# Antibody Fv swaps against a Ruegeria Arm DNA-binding domain-containing protein

The target is an Arm DNA-binding domain-containing protein from unclassified Ruegeria.

Target sequence: MPALNKLSSLQVKNASPGKYSDGGGLWLHKKDGDDGKWFLRVHVHGRRREMGLGALSAVSLKEAREEAEKWRPIARKGKDPIKEQERIRREAA

Starting heavy (HC) and light (LC) chains, each numbered sequentially: VH: QVQLKESGPDLVQPSQTLSLTCTVSGFSVTSYAVHWVRQPPGKGLEWVGTLLPSGKADYNSALKSRLSISRDTSKNQVFLKLSSLETEDTAMYYCTRLRVSPDHIGDEDYWGQGTSVTVSS VL: DIQMTQTTSSLSASLGDRVTFSCRASQDISKHLNWYQQKPDGTVKLLIFYASRLQSGVPSRFSGSGSGTDYSLTIANLEQEDFATYFCQQEYSYPLTFGSGTKLEIK

All structures and effects of swaps come from computational predictions, not measurements.

## HC H104F and LC Y94F

Following HC H104F and LC Y94F, the target is expected to be bound worse than by the starting design. Originally, HC H104 rests against target Y20, while LC Y94 lies against target L10 and K13 and hydrogen-bonds to N14. Phenylalanine keeps a ring at both sites but removes the polar groups. The mutant has no reliable pose, so the cause is uncertain, and the start remains the working design.

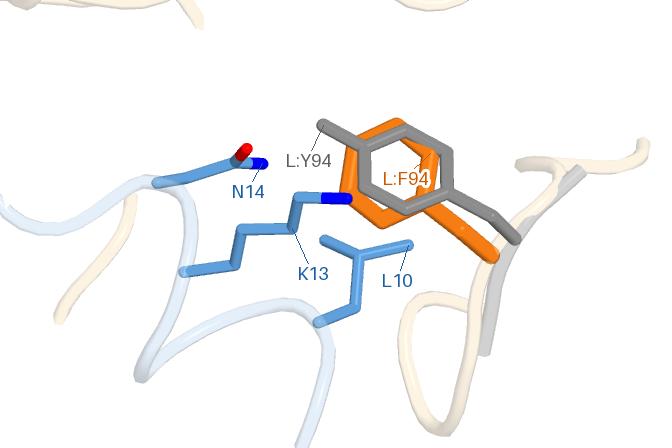
LC Y94F, laid onto the earlier pose near target L10, K13 and N14, with the old side chain gray, the new one orange and target residues blue. Only one of the repeated predictions is pictured each time, with dashes for its possible hydrogen bonds; the discussion ignores those that don't recur across predictions.

## HC S101T and LC Y92N

HC S101T with LC Y92N probably makes no difference to predicted binding. Threonine, one methyl larger, reaches target L7 as well as Y20, and LC N92 gains a backbone hydrogen bond with target S8. HC Y32 loses target S16, perhaps offsetting these gains. Neither swap is kept.

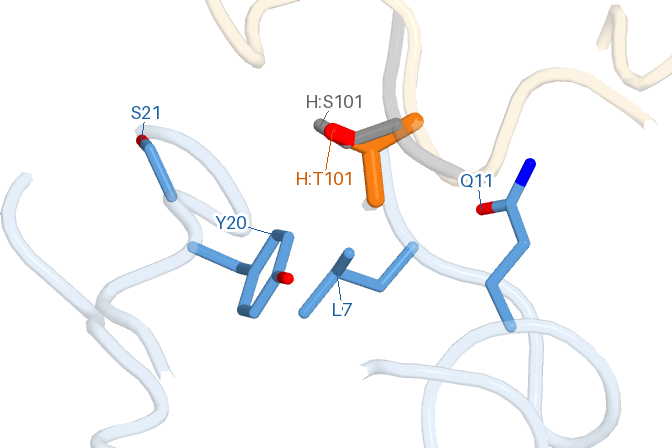
HC S101T with target L7, Q11, Y20 and S21.

## HC S54D, LC Y92L and LC L96V

This mutant's predicted affinity for the target decreases, and it is dropped. HC S54 normally sits against target G33 and hydrogen-bonds to D34, so aspartate may bring like charges together. Valine also shortens LC L96, which contacts target L10, while LC Y92 only grazes the target. Without a dependable pose, no single swap can be blamed.

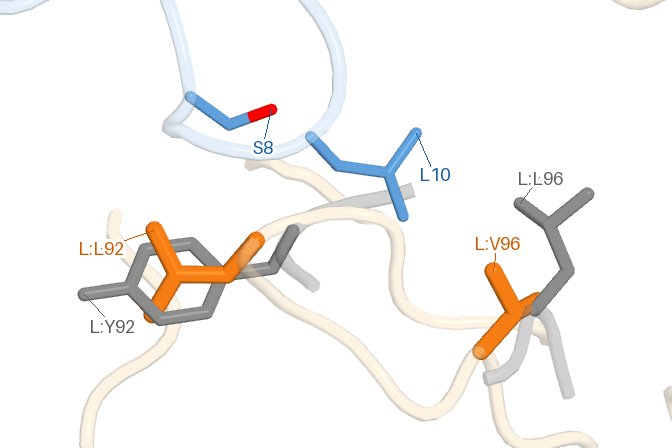
LC Y92L and L96V with target S8 and L10.

## HC S31G and LC H32F

Modelled with the target, the HC S31G, LC H32F mutant is seemingly no different as a binder. HC position 31 skims target S16 and P17 either way. LC F32 gives up histidine's hydrogen bond to the target K6 backbone but lies against K6 and Q11 in addition to L7 and S8, plausibly an even trade. The working design stays.

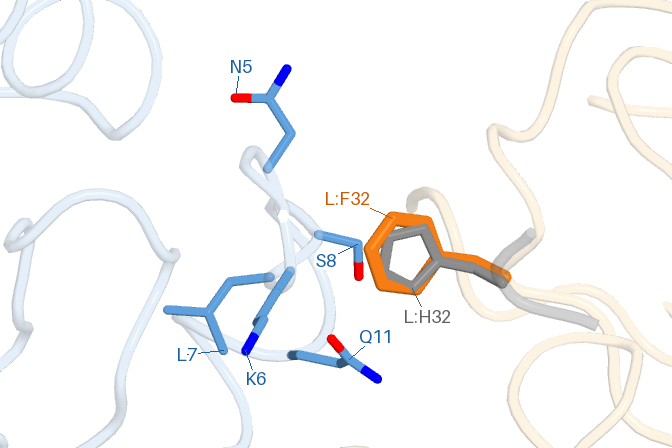
LC H32F with target K6, L7, S8 and Q11.

## HC S31G and HC S54T

Following HC S31G and S54T, the target is predicted to be bound worse than by the working design. The mutant cannot be placed confidently and is discarded. Since HC S31G is tolerated in the previous mutant, suspicion falls on threonine, whose branched side chain may crowd the target's G33–D34 loop.

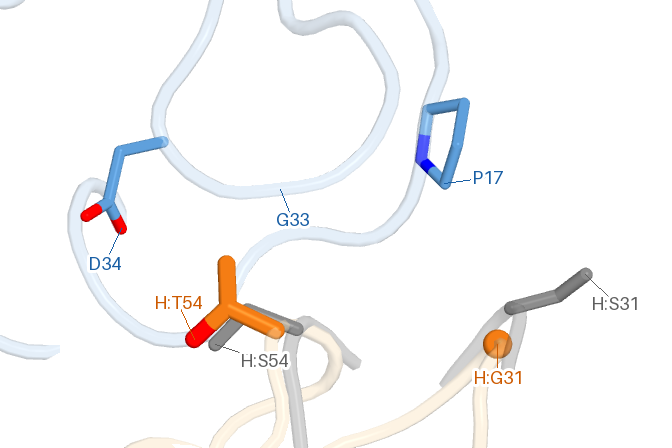
HC S54T and S31G with target P17, G33 and D34.

## HC D58S and LC E91D

HC D58S with LC E91D probably leaves modelled binding unchanged. Serine loses the salt bridge to target K13, and the shorter LC D91 loses a hydrogen bond to target Q11 while keeping the backbone bond with S8. HC S54 also loses its bond to target D34, and HC V100 gains contact with target N14. These polar links may contribute little overall. Neither swap is kept.

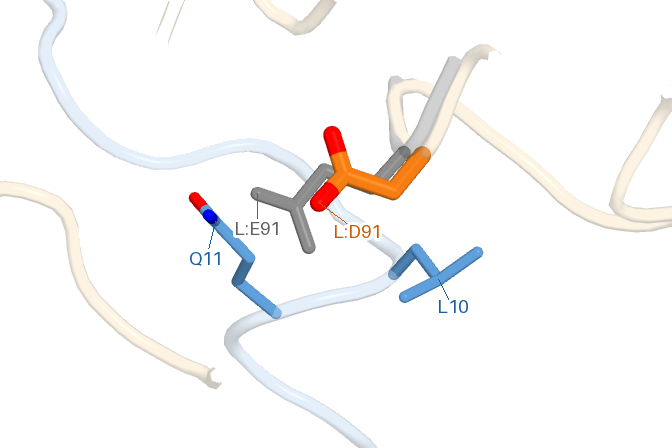
LC E91D with target L10 and Q11.

## HC S31T and LC L96M

The computed affinity of the HC S31T, LC L96M mutant increases. The swapped residues' own contacts do not explain why: threonine still only brushes target S16 and P17, and methionine touches target L10 less than leucine does. A small repositioning may help, as HC S54 settles against target D34 and HC V100 replaces HC A33 against target N14. This becomes the working design.

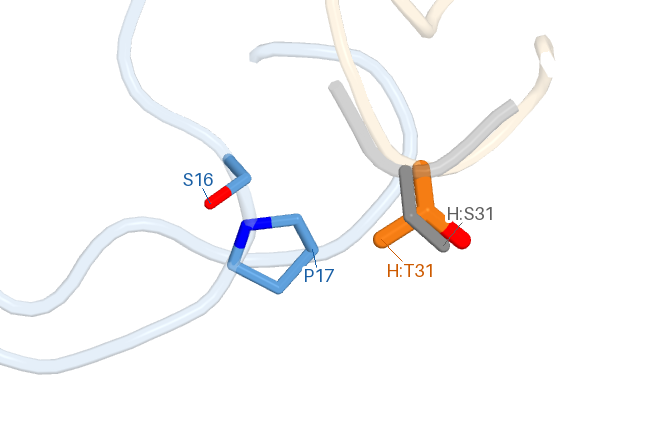
HC S31T with target S16 and P17.

## HC R99L and HC P102V

Modelled in the complex, the HC R99L, P102V mutant is seemingly a weaker binder. HC position 99 has no lasting target contact either way, and valine actually adds contact with target K6. The contacts do not account for the decline, though losing a charge and a rigid proline could alter the shape of CDR-H3. Both swaps are dropped.

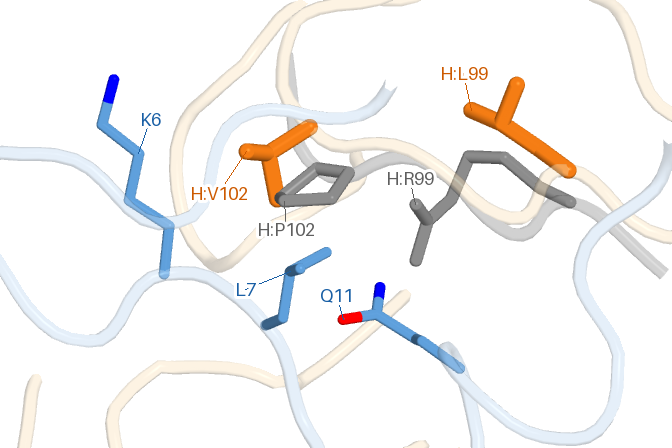
HC P102V and R99L with target K6, L7 and Q11.

## HC P53N and LC Y94E

Following HC P53N and LC Y94E, the target is expected to be bound better than by the working design. LC E94 exchanges tyrosine's contacts with target L10, K13 and N14 for a salt bridge to K13, suggesting that an acid suits this lysine-bearing helix. HC N53 makes only glancing contacts, but nearby HC K56 gains a salt bridge to target D34 and HC L52 meets target N14. Either swap could be responsible, and both are carried forward.

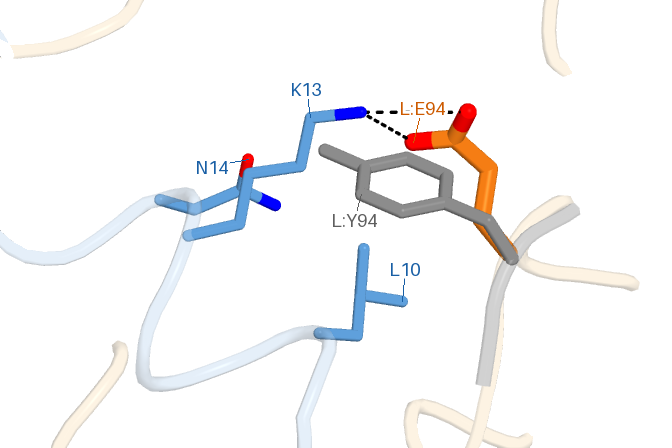
LC Y94E with target L10, K13 and N14.

## HC D103P, LC Y92S and LC S93G

Together, these swaps probably impair predicted binding severely. Proline removes the HC D103 salt bridge to target K6 and scarcely reaches that lysine. The backbone hydrogen bond at LC position 92 moves from target S8 to S9, while LC position 93 stays peripheral. The backbone bond with target Q11 passes from HC V100 to HC S101. Lost charge pairing and shifted loops may both contribute, and nothing is kept.

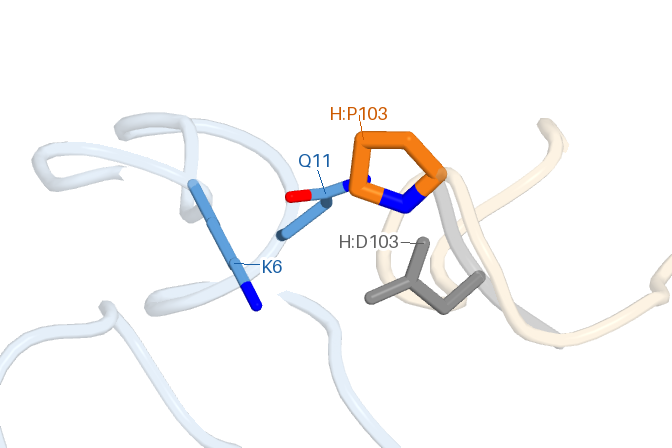
HC D103P near target K6 and Q11, with the old binder laid onto the new pose.

## HC S54D and LC S93D

The predicted affinity of the HC S54D, LC S93D mutant falls sharply. HC D54 lies against target D32 and G33 and lacks serine's hydrogen bond to D34. Repulsion from the two target aspartates is a likely cause, consistent with the earlier HC S54D mutant. LC D93 only skirts target S9 and L10, but its effect is not isolated. Both swaps are rejected.

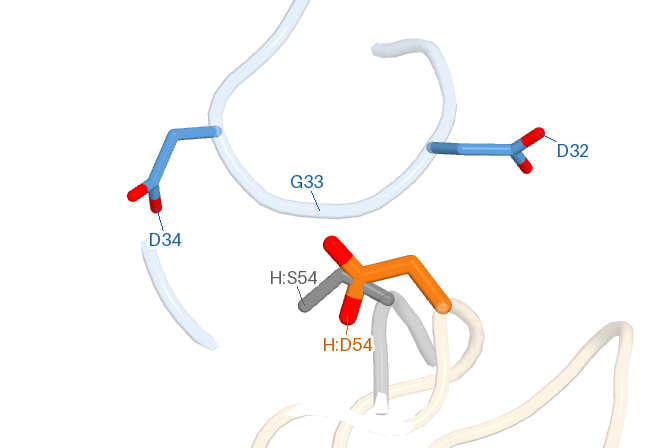
HC S54D with target D32, G33 and D34.

## HC H104E and HC E108L

In the modelled complex, the HC H104E, E108L mutant appears to be a weaker binder. Neither position holds a steady target contact before or after, so the effect is presumably indirect. Neighbouring CDR-H3 residues lose their links: HC V100 to target Q11, HC S101 to target Y20, and the HC D103 salt bridge to target K6. New contacts with target N14 and A15 apparently do not compensate, and the working design stays.

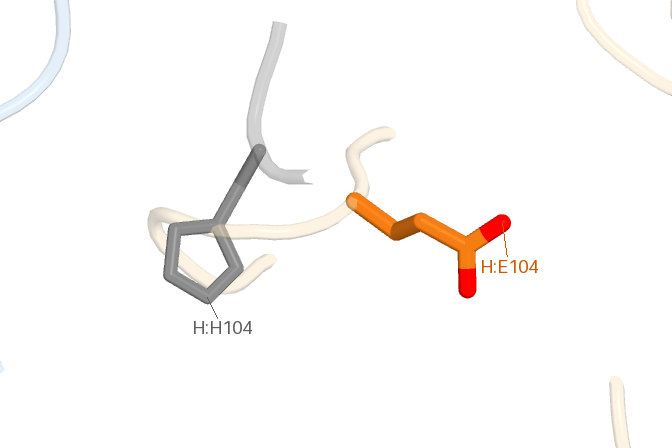
HC H104E, with no target residue close enough to draw.

## HC K56S, HC R99K and HC V100A

Following these three swaps, the target is predicted to be bound less well. Serine removes the HC K56 salt bridge to target D34. Alanine keeps the backbone bond with target Q11 and the contact with A15, but no longer covers Q11 and N14 as valine does. Either loss could matter, while HC position 99 still has no stable target contact. The mutant is set aside.

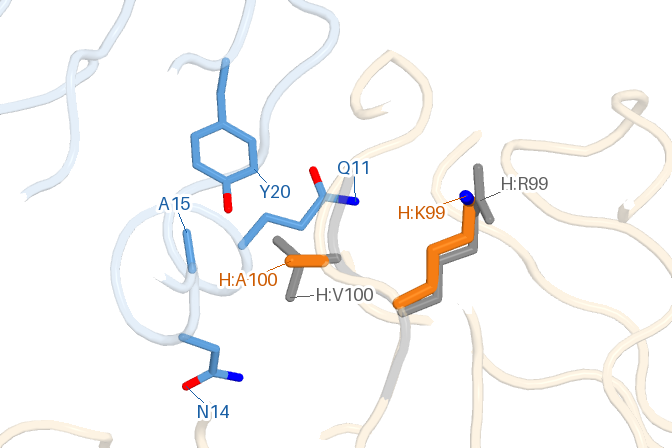
HC V100A and R99K with target Q11, N14, A15 and Y20.

## HC N53S, LC H32T and LC Y92F

This combination probably weakens modelled binding greatly. It yields no trustworthy pose and is not kept. In the working design, LC H32 lies against target L7 and S8 and hydrogen-bonds to Q11 and the K6 backbone. Phenylalanine is tolerated there in an earlier mutant, so threonine may be too small. Replacing the lightly engaged HC N53, or LC Y92 with its backbone bond to target S8, could also contribute.

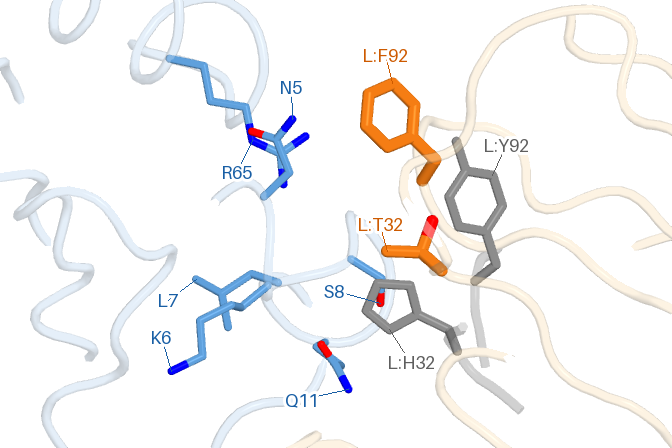
LC H32T and Y92F with target K6, L7, S8 and Q11.

## HC L52R, HC D107G and LC Y92K

This mutant's computed affinity for the target increases. HC R52 loses leucine's contact with target N14 but stays against K13 and adds a salt bridge to D34, a plausible benefit beside that acidic loop. HC position 107 has no steady contact either way, and LC K92 loses the backbone bond with target S8.

Elsewhere, HC T31 gains a backbone hydrogen bond with target S16 as HC Y32 lets go. HC A33 and L98 take over target N14 from HC V100, which also loses its bond to target Q11. The credit cannot be divided, and all three swaps enter the working design.

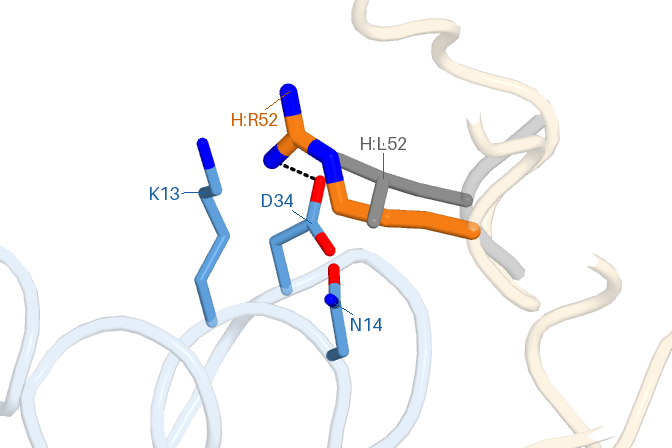
HC L52R with target K13, N14 and D34.

## HC S101R and HC D103S

Modelled with the target, the HC S101R, D103S mutant is seemingly a far weaker binder. Beforehand, HC S101 just brushes target Y20 and HC D103 has a backbone hydrogen bond with target K6. Adding a bulky cation and removing an acid near that lysine could be unfavourable, but no reliable pose confirms this. Neither swap is kept.

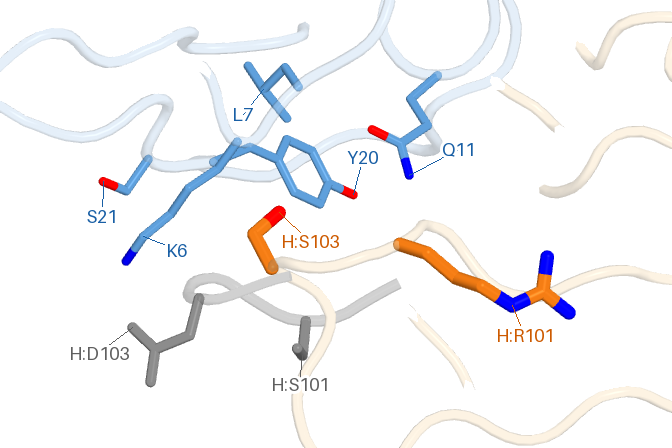
HC D103S and S101R with target K6, L7, Q11, Y20 and S21.

## The resulting design

The best design carries HC S31T, L52R, P53N and D107G with LC Y92K, Y94E and L96M. It is predicted to bind far better than the start, with a confidently modelled interface.

Final sequence: VH: QVQLKESGPDLVQPSQTLSLTCTVSGFSVTTYAVHWVRQPPGKGLEWVGTLRNSGKADYNSALKSRLSISRDTSKNQVFLKLSSLETEDTAMYYCTRLRVSPDHIGGEDYWGQGTSVTVSS VL: DIQMTQTTSSLSASLGDRVTFSCRASQDISKHLNWYQQKPDGTVKLLIFYASRLQSGVPSRFSGSGSGTDYSLTIANLEQEDFATYFCQQEKSEPMTFGSGTKLEIK

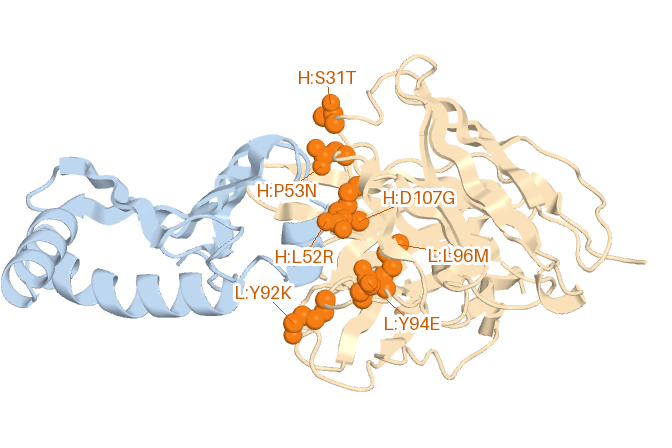
The whole final complex, with the target pale blue, the binder pale orange and side chains that differ from the start as orange spheres.

## What the predictions favor

The predictions favor complementary charges, although no swap is tested alone. Basic HC R52 and K56 pair with target D34, beside a small hydrogen-bonding serine at HC 54. Acidic LC E94 and HC D58 pair with target K13, though HC D58 appears dispensable.

Nonpolar HC V100 and I105 cover target Y20, with HC I105 also reaching L7 and Q11, while HC A33 and L98 meet target N14. A ring at LC 32, histidine or phenylalanine, suits target L7 and S8, and LC Y50 and HC D103 engage target K6.

Avoid aspartate or threonine at HC 54, a small residue at LC 32 or HC 100, and replacement of HC D103, all of which occur only in mutants predicted to bind worse. Be cautious even with CDR-H3 residues that do not touch the target, since they may position those that do.